# Substitutions in a nanobody against a Thermomonas GIY-YIG nuclease family protein

Target, a GIY-YIG nuclease family protein from Thermomonas, possibly a single domain: MTDGWHLYLLRCRDGSLYAGIATDVERRFRQHAAGTGAKYTRSHPPECVLGSRAYPDRGSALRAECALKRQPKARKLGWLLDGADAAQAGASQPS

Starting nanobody, numbered sequentially along the chain: QVQLQESGGGLVQAGGSLRLSCAASGRTFSDYNIGWFRQAPGKEREFVTAIYGKGGTTNYADSVKGRFTISRDNAKNTAYLQMNSLKPEDTAVYYCAGWSPYYSSLNLRKAYWGQGTQVTVSS

The predicted pose of the binder on its target:
């Protein structure tokens, strides 16, 4: 149930957004909040988890993270919540 | 299982105020994050504000910070969006959404969306 990889989105206190992947989003958020998570969140303290989505493996979660980062700030959460693109994130391409 | 119904939209002059409501039915809403999104004609849906968890942290888009306030009444299973100092740029269909911050089941998104309520701000 928690064996998969999750893409998550945080809101930081300064209004910025941070995206990452983890196998346990709640634990990862506690690490960010304690200052032991990432360089960015040490200088931009996290406020809350906005949302998350599960992926079958680390590779698909990483690809989804890249896609999320390309979204404008105002659309990141909506993109994450819509869910339809999760099924396509692992699709292989011949080239 | 959660059904969301927005209300309170309408026409208002620039500088005016409106209060939107999002009533939930079905399961208990207090375990979900509640948010408001909006979509202007020809644009993608964008984030406005959210309140996280039971009486928890709030989050605002930069464009509405200081003018909009989200709150929730868990006893009534309802969230509210107070919109003050409205501008023509705030004109949109406003959607209420509810979701879990931590995905608990494989292959399913858990966002629930209302049908939307129109807000029109005239200059």
């Amino acid at each position: 149930m928690t064996d998969g990889w999750h893409l998550y989105l945080l809101r930081c206190r300064d209004g910025s957004l941070y995206a990452g992947i983890a196998t346990d989003v709640e634990r990862r958020f506690r690490q960010h909040a304690a200052g032991t998570g990432a360089k960015y969140t040490r200088s931009h303290p996290p406020e809350c988890v906005l949302g998350s989505r599960a992926y079958p493996d680390r590779g698909s979660a990483l690809r989804a993270e890249c896609a999320l980062k390309r979204q404008p700030k105002a659309r990141k959460l909506g993109w994450l919540l819509d869910g339809a693109d999760a099924a396509q994130a692992g699709a292989s391409q011949p080239s | 299982q959660v059904q969301l119904q927005e209300s309170g939209g309408g026409l208002v002059q620039a500088g005016g105020s409106l209060r939107l409501s999002c009533a939930a039915s079905g399961r208990t809403f207090s375990d979900y994050n509640i948010g408001w999104f909006r979509q202007a004609p020809g644009k993608e849906r964008e984030f406005v504000t959210a309140i996280y968890g039971k009486g928890g942290t709030t989050n605002y888009a930069d464009s509405v910070k200081g003018r909009f306030t989200i709150s929730r009444d868990n006893a009534k299973n309802t969230a509210y969006l107070q919109m003050n100092s409205l501008k023509p740029e705030d004109t949109a269909v406003y959607y209420c959404a509810g979701w879990s911050p931590y995905y608990s089941s494989l292959n399913l998104r858990k966002a629930y969306w209302g049908q939307g309520t129109q807000v029109t701000v005239s200059s």

All structures and effects described here come from computation, not from experiment.

## p.Asn33Asp and p.Tyr52Phe

The parent, meaning the best design so far, is initially the starting nanobody. Its CDR1 Asn33 grazes target Val49 and Leu50, while CDR2 Tyr52 rests against target Cys48 and Leu50.

Together, p.Asn33Asp and p.Tyr52Phe are predicted to weaken binding. The variant cannot be placed reliably on the target and is dropped. A new charge beside nonpolar side chains may be costly, but neither substitution is isolated.

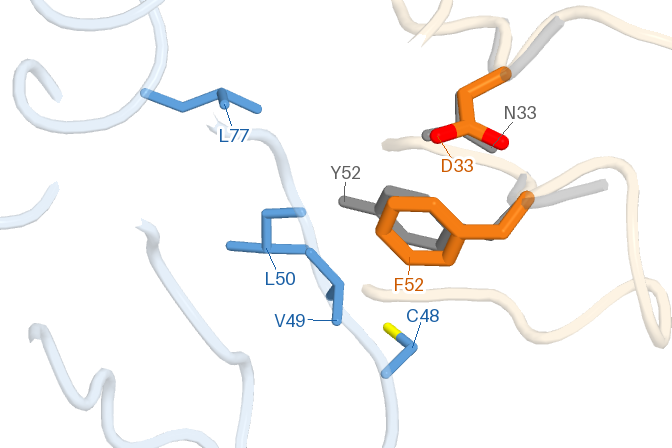
Binder p.Tyr52Phe and p.Asn33Asp overlaid on the parent's pose near target Cys48, Val49, Leu50 and Leu77, with old side chains gray, new ones orange and target residues blue. These views use one predicted model apiece and draw its polar contacts as dashes; the text counts only contacts that most of the models share.

## p.Asn59Gln and p.Tyr103Gly

Binder Asn59 in CDR2 hydrogen-bonds to target Arg11, and Tyr103 in CDR3 lies against target His6.

Relative to the parent, these substitutions make the predicted interaction neither stronger nor weaker, and neither is kept. Gln59 only brushes target Arg11 and Leu50, and binder Glu44 loses target Arg75. Gly103 makes a backbone hydrogen bond to target Ser52, which may offset these losses.

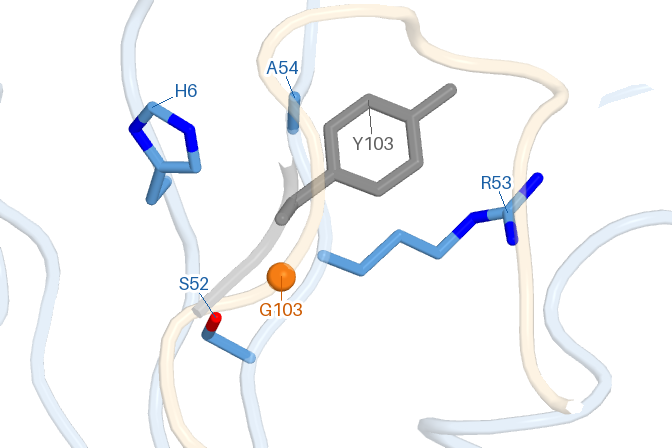
Binder p.Tyr103Gly with target His6, Ser52, Arg53 and Ala54.

## p.Pro101Ser and p.Leu108Ala

In CDR3, Pro101 touches target Val49 and hydrogen-bonds through its backbone to target Ser52. Binder Leu108 has no lasting contact.

The pair seems to favor complex formation in the model, and this variant becomes the parent. Ser101 keeps proline's contacts and adds hydrogen bonds to the backbones of target Val49 and Ser52. Unlike proline, serine offers a backbone NH and a hydroxyl, both suited to the exposed edge of a strand. That is the likelier source of the gain, although Ala108, still out of contact, could contribute indirectly.

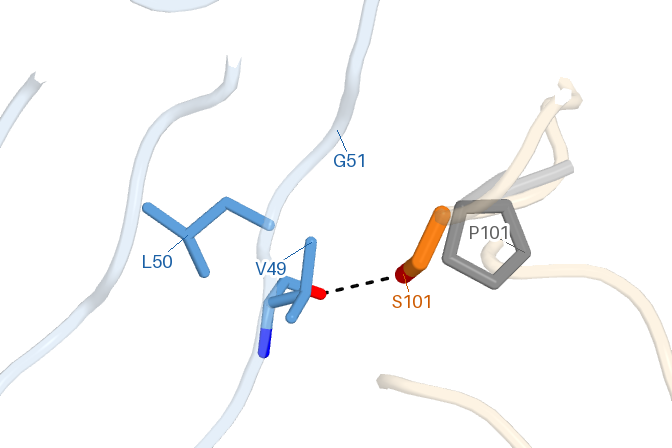
Binder p.Pro101Ser with target Val49, Leu50 and Gly51.

## p.Ser101Ala and p.Leu106Met

Binder Ser101 makes the strand hydrogen bonds just described, while CDR3 Leu106 lies across target Ala54, Tyr55 and Pro56.

Predicted binding deteriorates after these substitutions, and the parent stays. Neither new residue holds a stable contact. Alanine lacks the hydroxyl, which may help seat the loop, though the more flexible methionine could also be responsible.

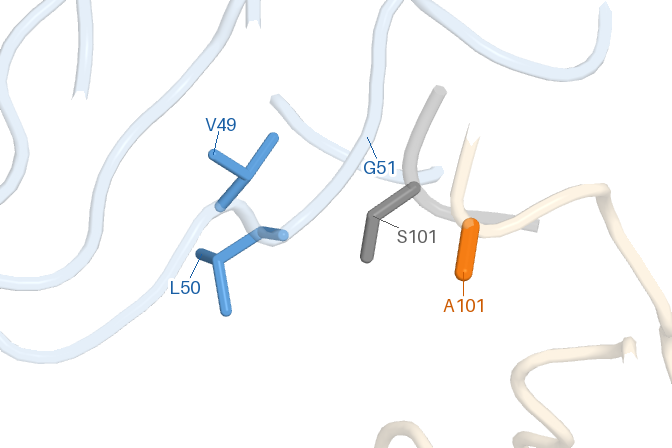
Binder p.Ser101Ala with target Val49, Leu50 and Gly51.

## p.Trp99Leu and p.Leu106Ile

CDR3 Trp99 hydrogen-bonds to the backbone of target Leu50 and nestles against Leu77 and Leu81 on a target helix. Binder Leu106 covers target Ala54 through Pro56.

This combination is predicted to weaken binding greatly and is discarded, with no dependable complex to inspect. Leucine has neither tryptophan's broad ring nor its NH donor, so it probably cannot bridge strand and helix. The altered branching at position 106 may add to the cost.

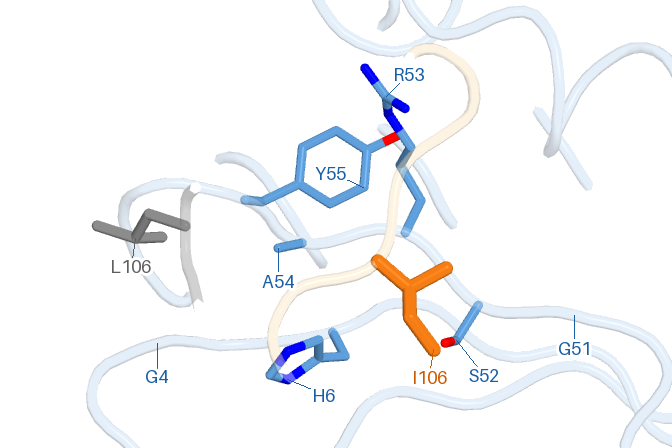
Binder p.Leu106Ile overlaid on the parent's pose near target Gly4, His6 and Gly51 through Tyr55.

## p.Thr57Ile, p.Ser101Gly, p.Ser104Thr and p.Ser105Arg

CDR2 Thr57 skims target Glu47, and Ser101 bonds to target Val49 and Ser52. In CDR3, Ser104 lightly touches target Thr2 and Asp3, and Ser105 brushes target Asp3 and Ala54.

The set makes the computed interaction weaker than the parent's and is not retained. The binder shifts, with Ile57 meeting target Glu47 and Cys48. Gly101 only grazes target Val49, Arg105 grazes target His6, Thr104 has no steady partner, and binder Tyr103 leaves target Ser52. Loosening of CDR3 plausibly outweighs the added CDR2 packing.

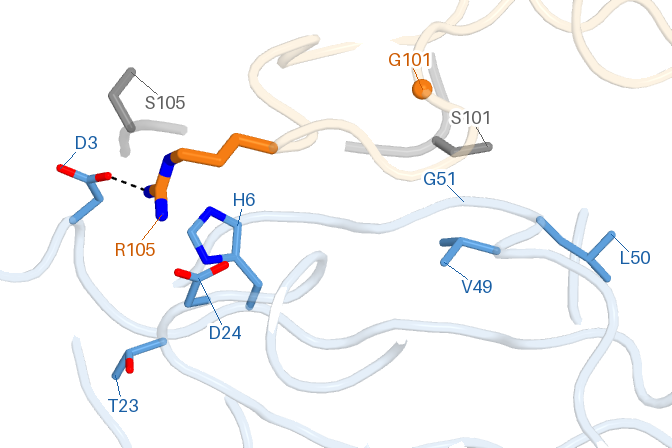
Binder p.Ser101Gly and p.Ser105Arg with target Asp3, His6, Thr23, Asp24 and Val49 through Gly51.

## p.Thr57Gly, p.Ser101Trp, p.Tyr102Asn and p.Ala111Val

Binder Thr57 is marginally in contact with target Glu47, and Ser101 bonds to the target strand. In CDR3, Tyr102 covers target Val25, Glu26 and Val49, and Ala111 meets target Leu81.

These substitutions seem to strongly disfavor complex formation in the model, so the parent stands. No credible arrangement emerges. Crowding at positions 101 and 111 and loss of the tyrosine ring are possible causes that cannot be separated.

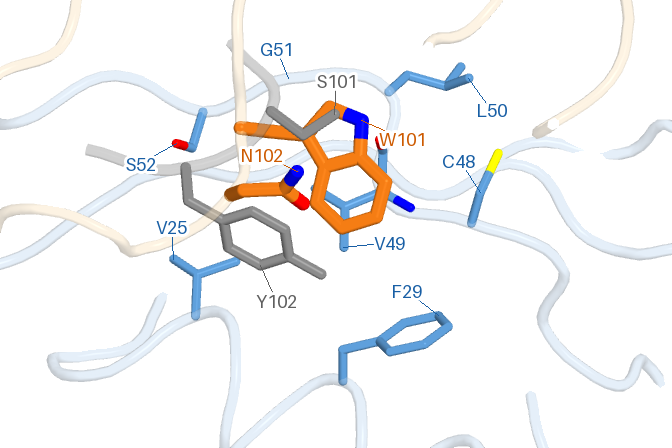
Binder p.Ser101Trp and p.Tyr102Asn overlaid on the parent's pose near target Val25, Phe29 and Cys48 through Ser52.

## p.Tyr52Trp and p.Leu106Phe

Binder Tyr52 leans on target Leu50, and binder Leu106 on target Ala54, Tyr55 and Pro56.

Modelled binding deteriorates sharply with this pair, which is set aside. The binder's placement becomes uncertain. Both substitutions introduce larger rigid side chains, suggesting that at least one site lacks room for them.

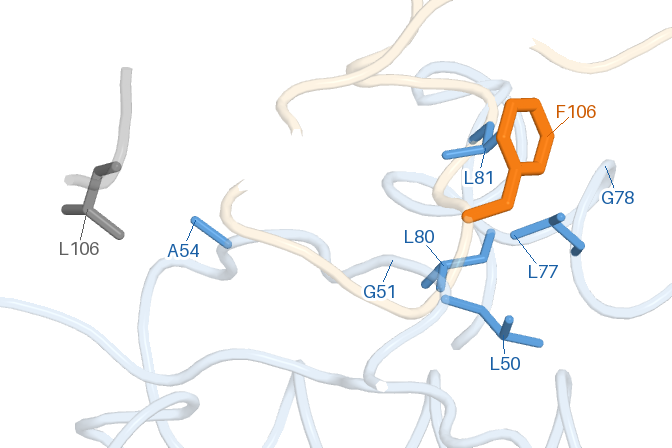
Binder p.Leu106Phe overlaid on the parent's pose near target Leu50, Gly51, Ala54, Leu77, Gly78, Leu80 and Leu81.

## p.Tyr52Phe, p.Ser101Gly, p.Tyr102Lys and p.Leu106Ile

Binder Tyr52 contacts target Leu50, and Ser101 bonds to target Val49 and Ser52. Binder Tyr102 covers target Val25, Glu26 and Val49, while Leu106 covers target Ala54 through Pro56.

The substitutions are expected to weaken binding, and none carries forward. In a changed orientation, Phe52 still meets target Leu50, but Gly101 and Lys102 disengage and Ile106 merely brushes target Met1 and Asp3. Binder Tyr103 leaves target Ser52 and takes over Tyr102's patch, apparently without making up for the lost CDR3 contacts.

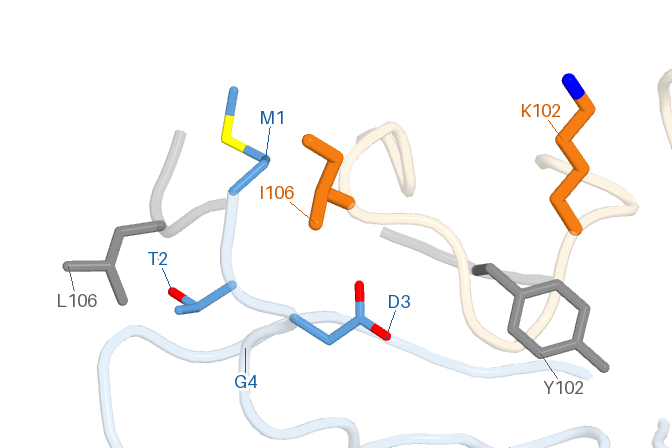
Binder p.Leu106Ile and p.Tyr102Lys near target Met1 through Gly4, with the parent overlaid on the new pose.

## p.Thr57His, p.Trp99Gln, p.Ser101Tyr and p.Ala111Ile

Binder Thr57 grazes target Glu47, Trp99 links target Leu50 with Leu77 and Leu81, Ser101 bonds to the target strand, and Ala111 touches target Leu81.

Relative to the parent, this variant makes the predicted interaction much weaker and is dropped. It has no well-defined position on the target. Glutamine can donate a hydrogen bond but offers little surface to the leucines, and the added bulk elsewhere may compound that loss.

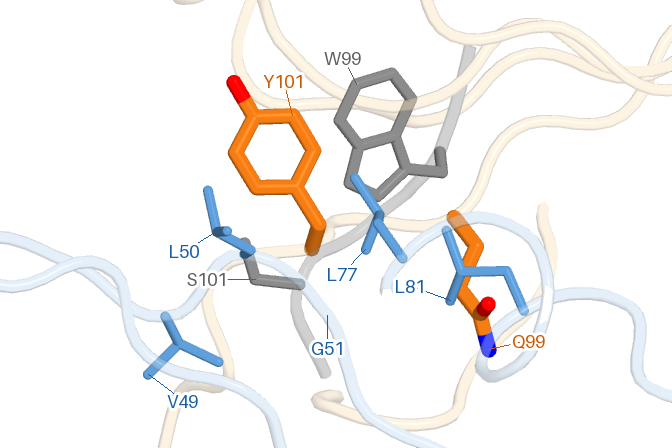
Binder p.Ser101Tyr and p.Trp99Gln with target Val49, Leu50, Gly51, Leu77 and Leu81.

## p.Tyr52Arg, p.Thr57Leu, p.Tyr102Val and p.Ser105Gln

Binder Tyr52 rests against target Leu50, and Tyr102 against target Val25, Glu26 and Val49. Binder Thr57 skims target Glu47, and Ser105 skims target Asp3 and Ala54.

In the model, the set seems to leave complex formation essentially unaffected, and the parent is retained. The binder resettles, with Arg52 touching target Cys48 and hydrogen-bonding to the Val49 backbone. Leu57 meets target Glu47 and Cys48, binder Arg109 reaches target Ala54, and Gln105 grazes target Met1. Val102 has no stable contact, and Ser101 loses most of its own. Gains in CDR2 may balance losses in CDR3.

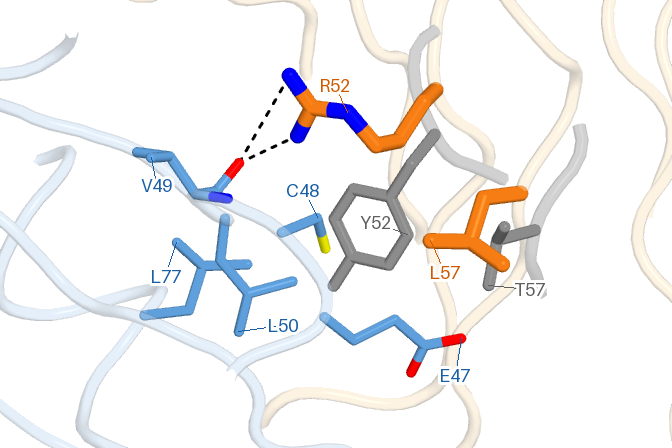
Binder p.Tyr52Arg and p.Thr57Leu with target Glu47 through Leu50 and Leu77.

## p.Thr57Ile, p.Asn59Ser, p.Ser101Phe and p.Tyr103Trp

Binder Thr57 lies loosely beside target Glu47, and Asn59 hydrogen-bonds to target Arg11. Binder Ser101 bonds to target Val49 and Ser52, and Tyr103 rests against the latter.

Computed binding deteriorates, so this variant is not kept. The binder moves, bringing Ile57 to target Cys48 and leaving Ser59 against target Arg11 without a hydrogen bond. Phe101 meets target Val25 and Val49, retaining a backbone bond to Ser52, while Trp103 reaches target Arg53 and Leu81. Binder Tyr102 loses its patch, so the new rings appear to displace useful contacts.

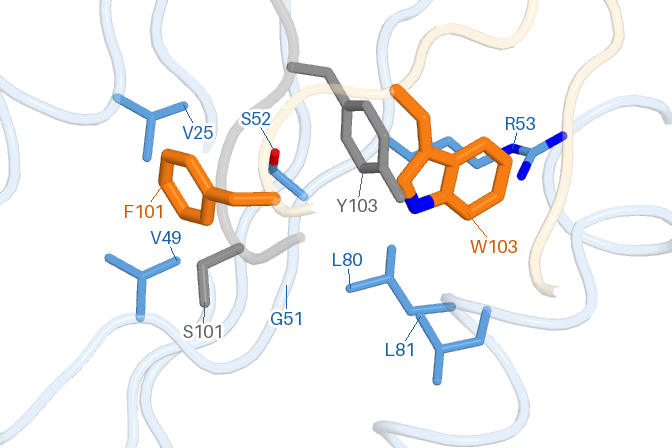
Binder p.Ser101Phe and p.Tyr103Trp with target Val25, Val49, Gly51 through Arg53, Leu80 and Leu81.

## p.Thr57Ile and p.Ser104Asn

Both original residues make only faint contacts, binder Thr57 with target Glu47 and binder Ser104 with target Thr2 and Asp3.

These substitutions are predicted to strengthen binding, giving a new parent. In the adjusted complex, Ile57 sits against target Cys48. Asn104 hydrogen-bonds to target His6, Asp24 and the Val25 backbone, and touches Glu26. Binder Thr58 gains a backbone bond to target Arg11, and Tyr103 reaches target Val25 and the Val49 backbone, while Ser101 loses most of its contacts. Added nonpolar packing and new polar bonds probably outweigh that loss.

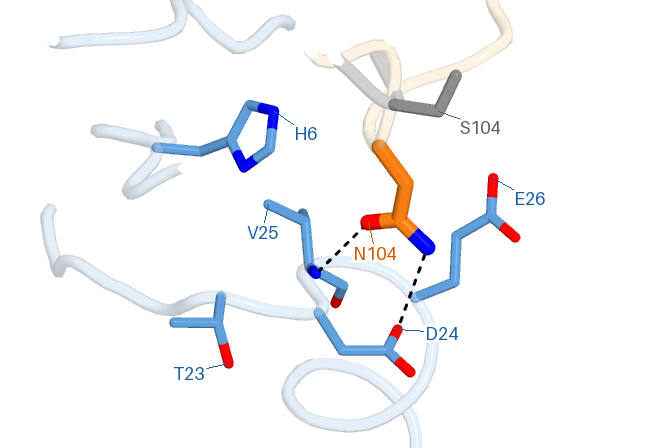
Binder p.Ser104Asn with target His6 and Thr23 through Glu26.

## p.Tyr52Phe, p.Asn59Ser, p.Tyr103Asp and p.Lys110Leu

Binder Tyr52 contacts target Leu50, and Asn59 bonds to target Arg11. Binder Tyr103 spans target Val25, Val49, Gly51 and Ser52, with hydrogen bonds to Val49 and Ser52. CDR3 Lys110 only brushes target Arg53, Leu81 and Asp82.

Relative to the parent, the set makes the predicted interaction stronger, and all of it carries forward. Phe52 covers target Cys48 and Leu50, Ser59 bonds to target Arg11, and Asp103 keeps just the backbone bond to target Ser52. Leu110 nestles against target Arg53 and Leu81 and bonds backbone to backbone with the latter.

As the binder repositions, its Ser101 regains the bond to target Val49, Ile57 reaches target Glu47, and framework Asp62 forms a salt bridge with target Lys73. Binder Phe37 loses target Leu81, and Asn104 gives up its bond to target Asp24 and its backbone bond to His6. Leucine plausibly suits the surface around target Leu81 better than lysine, though the gain belongs to the whole set.

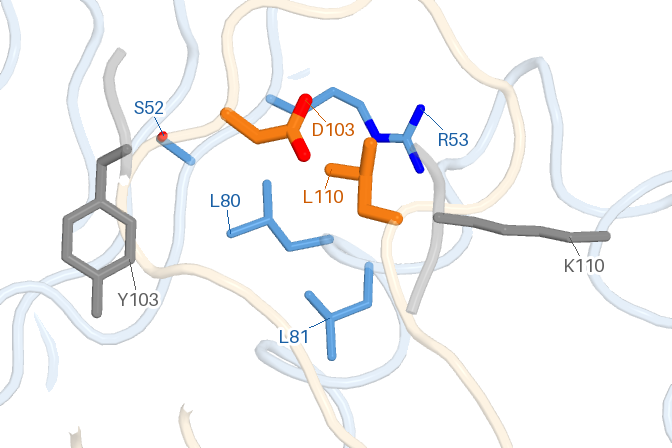
Binder p.Tyr103Asp and p.Lys110Leu near target Ser52, Arg53, Leu80 and Leu81, with the parent overlaid on the new pose.

## p.Ser101Arg, p.Tyr102Asn, p.Asp103Glu and p.Asn104Gln

Binder Ser101 bonds to target Val49 and Ser52, and Tyr102 covers target Val25, Glu26 and Val49. Binder Asp103 hydrogen-bonds to target Ser52, and Asn104 to target His6.

This combination seems to disfavor complex formation in the model and is discarded. Arg101 disengages, while Asn102 grazes target Glu26, Glu103 target His6, and Gln104 target His6 and Ala54. Framework Arg45 gains target Pro94, which probably cannot compensate for loosening this stretch of CDR3.

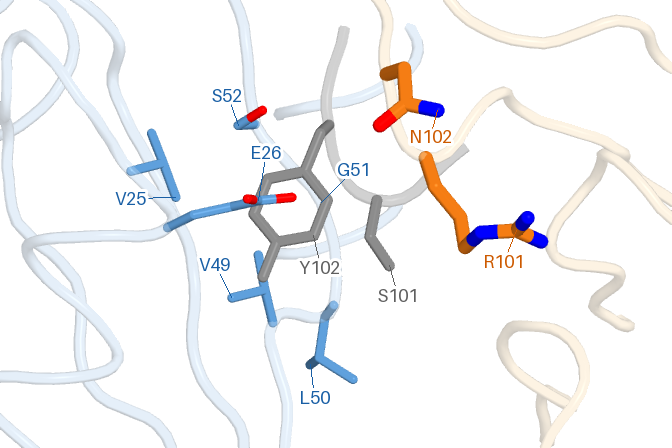
Binder p.Ser101Arg and p.Tyr102Asn with target Val25, Glu26 and Val49 through Ser52.

## p.Gly55Arg and p.Leu106Ser

CDR2 Gly55 has no regular partner, and binder Leu106 lies against target Ala54 and Tyr55.

Predicted binding remains comparable, so the parent stays. Arg55 hydrogen-bonds to the backbone of target Glu47. Ser106 keeps target Ala54, loses Tyr55 and makes a backbone bond to Arg53. The new hydrogen bonds may repay the lost packing.

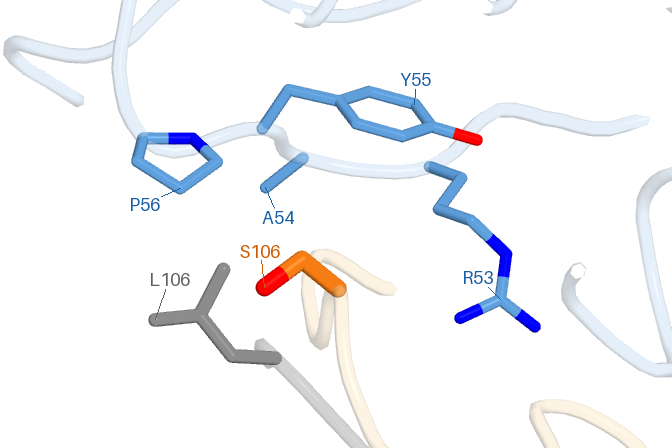
Binder p.Leu106Ser with target Arg53 through Pro56.

## p.Ile34Met, p.Gly55Arg, p.Ser100Leu and p.Asn104Ser

Binder Ile34 in CDR1, Gly55 in CDR2 and Ser100 in CDR3 make no persistent target contacts. Binder Asn104 hydrogen-bonds to target His6.

The substitutions are predicted to strengthen binding and are all kept. Met34 and Leu100 remain out of contact, Arg55 skims target Glu47, and the restored Ser104 brushes target His6 and Ala54. These contacts do not explain the gain, which might arise within the binder's loops.

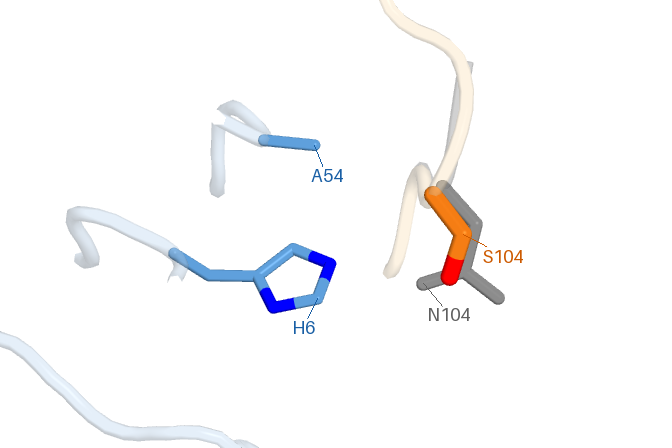
Binder p.Asn104Ser with target His6 and Ala54.

## The resulting design

This last variant is the best overall, with a confidently modelled interface and far better predicted binding than the start. It carries p.Ile34Met, p.Tyr52Phe, p.Gly55Arg, p.Thr57Ile, p.Asn59Ser, p.Ser100Leu, p.Pro101Ser, p.Tyr103Asp, p.Leu108Ala and p.Lys110Leu.

Final sequence: QVQLQESGGGLVQAGGSLRLSCAASGRTFSDYNMGWFRQAPGKEREFVTAIFGKRGITSYADSVKGRFTISRDNAKNTAYLQMNSLKPEDTAVYYCAGWLSYDSSLNARLAYWGQGTQVTVSS

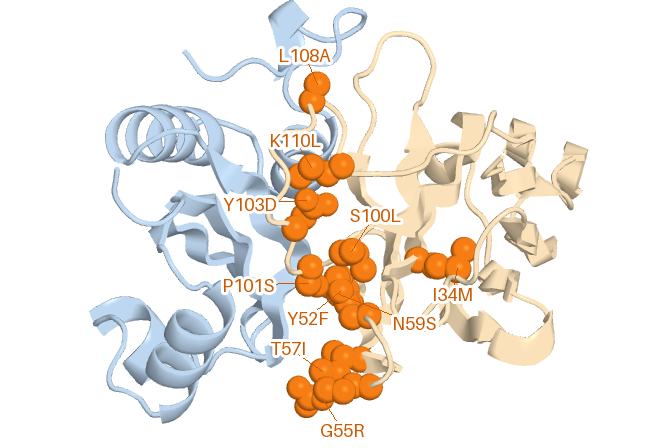
The whole final complex, with the target pale blue, the binder pale orange and side chains that differ from the start as orange spheres.

## What this target wants from a binder

The predictions favor a CDR3 that hydrogen-bonds along the target strand from Val49 to Arg53. A small hydroxyl side chain suits binder position 101, while positions 103, 107 and 108 contribute through their backbones. Binder Trp99 bridges this strand to target Leu77 and Leu81, and Tyr102 covers target Val25, Glu26 and Val49.

Around that core, the models favor nonpolar side chains: binder Phe52 and Ile57 over target Glu47, Cys48 and Leu50, Leu106 against target Ala54 and Tyr55, and Leu110 and Ala111 beside target Leu81. A short polar residue at binder position 59 suits target Arg11. The unchanged framework holds the target helix through Phe37 and Phe47, with salt bridges from binder Glu44, Arg45 and Asp62 to target Arg75, Asp82 and Lys73, respectively.

The predictions argue against replacing binder Trp99 or Ser101, enlarging Ala111, or placing methionine, isoleucine or phenylalanine at position 106. Giving up Tyr102 at best breaks even. Because these substitutions always come with others, each caution is an inference from the combinations modelled.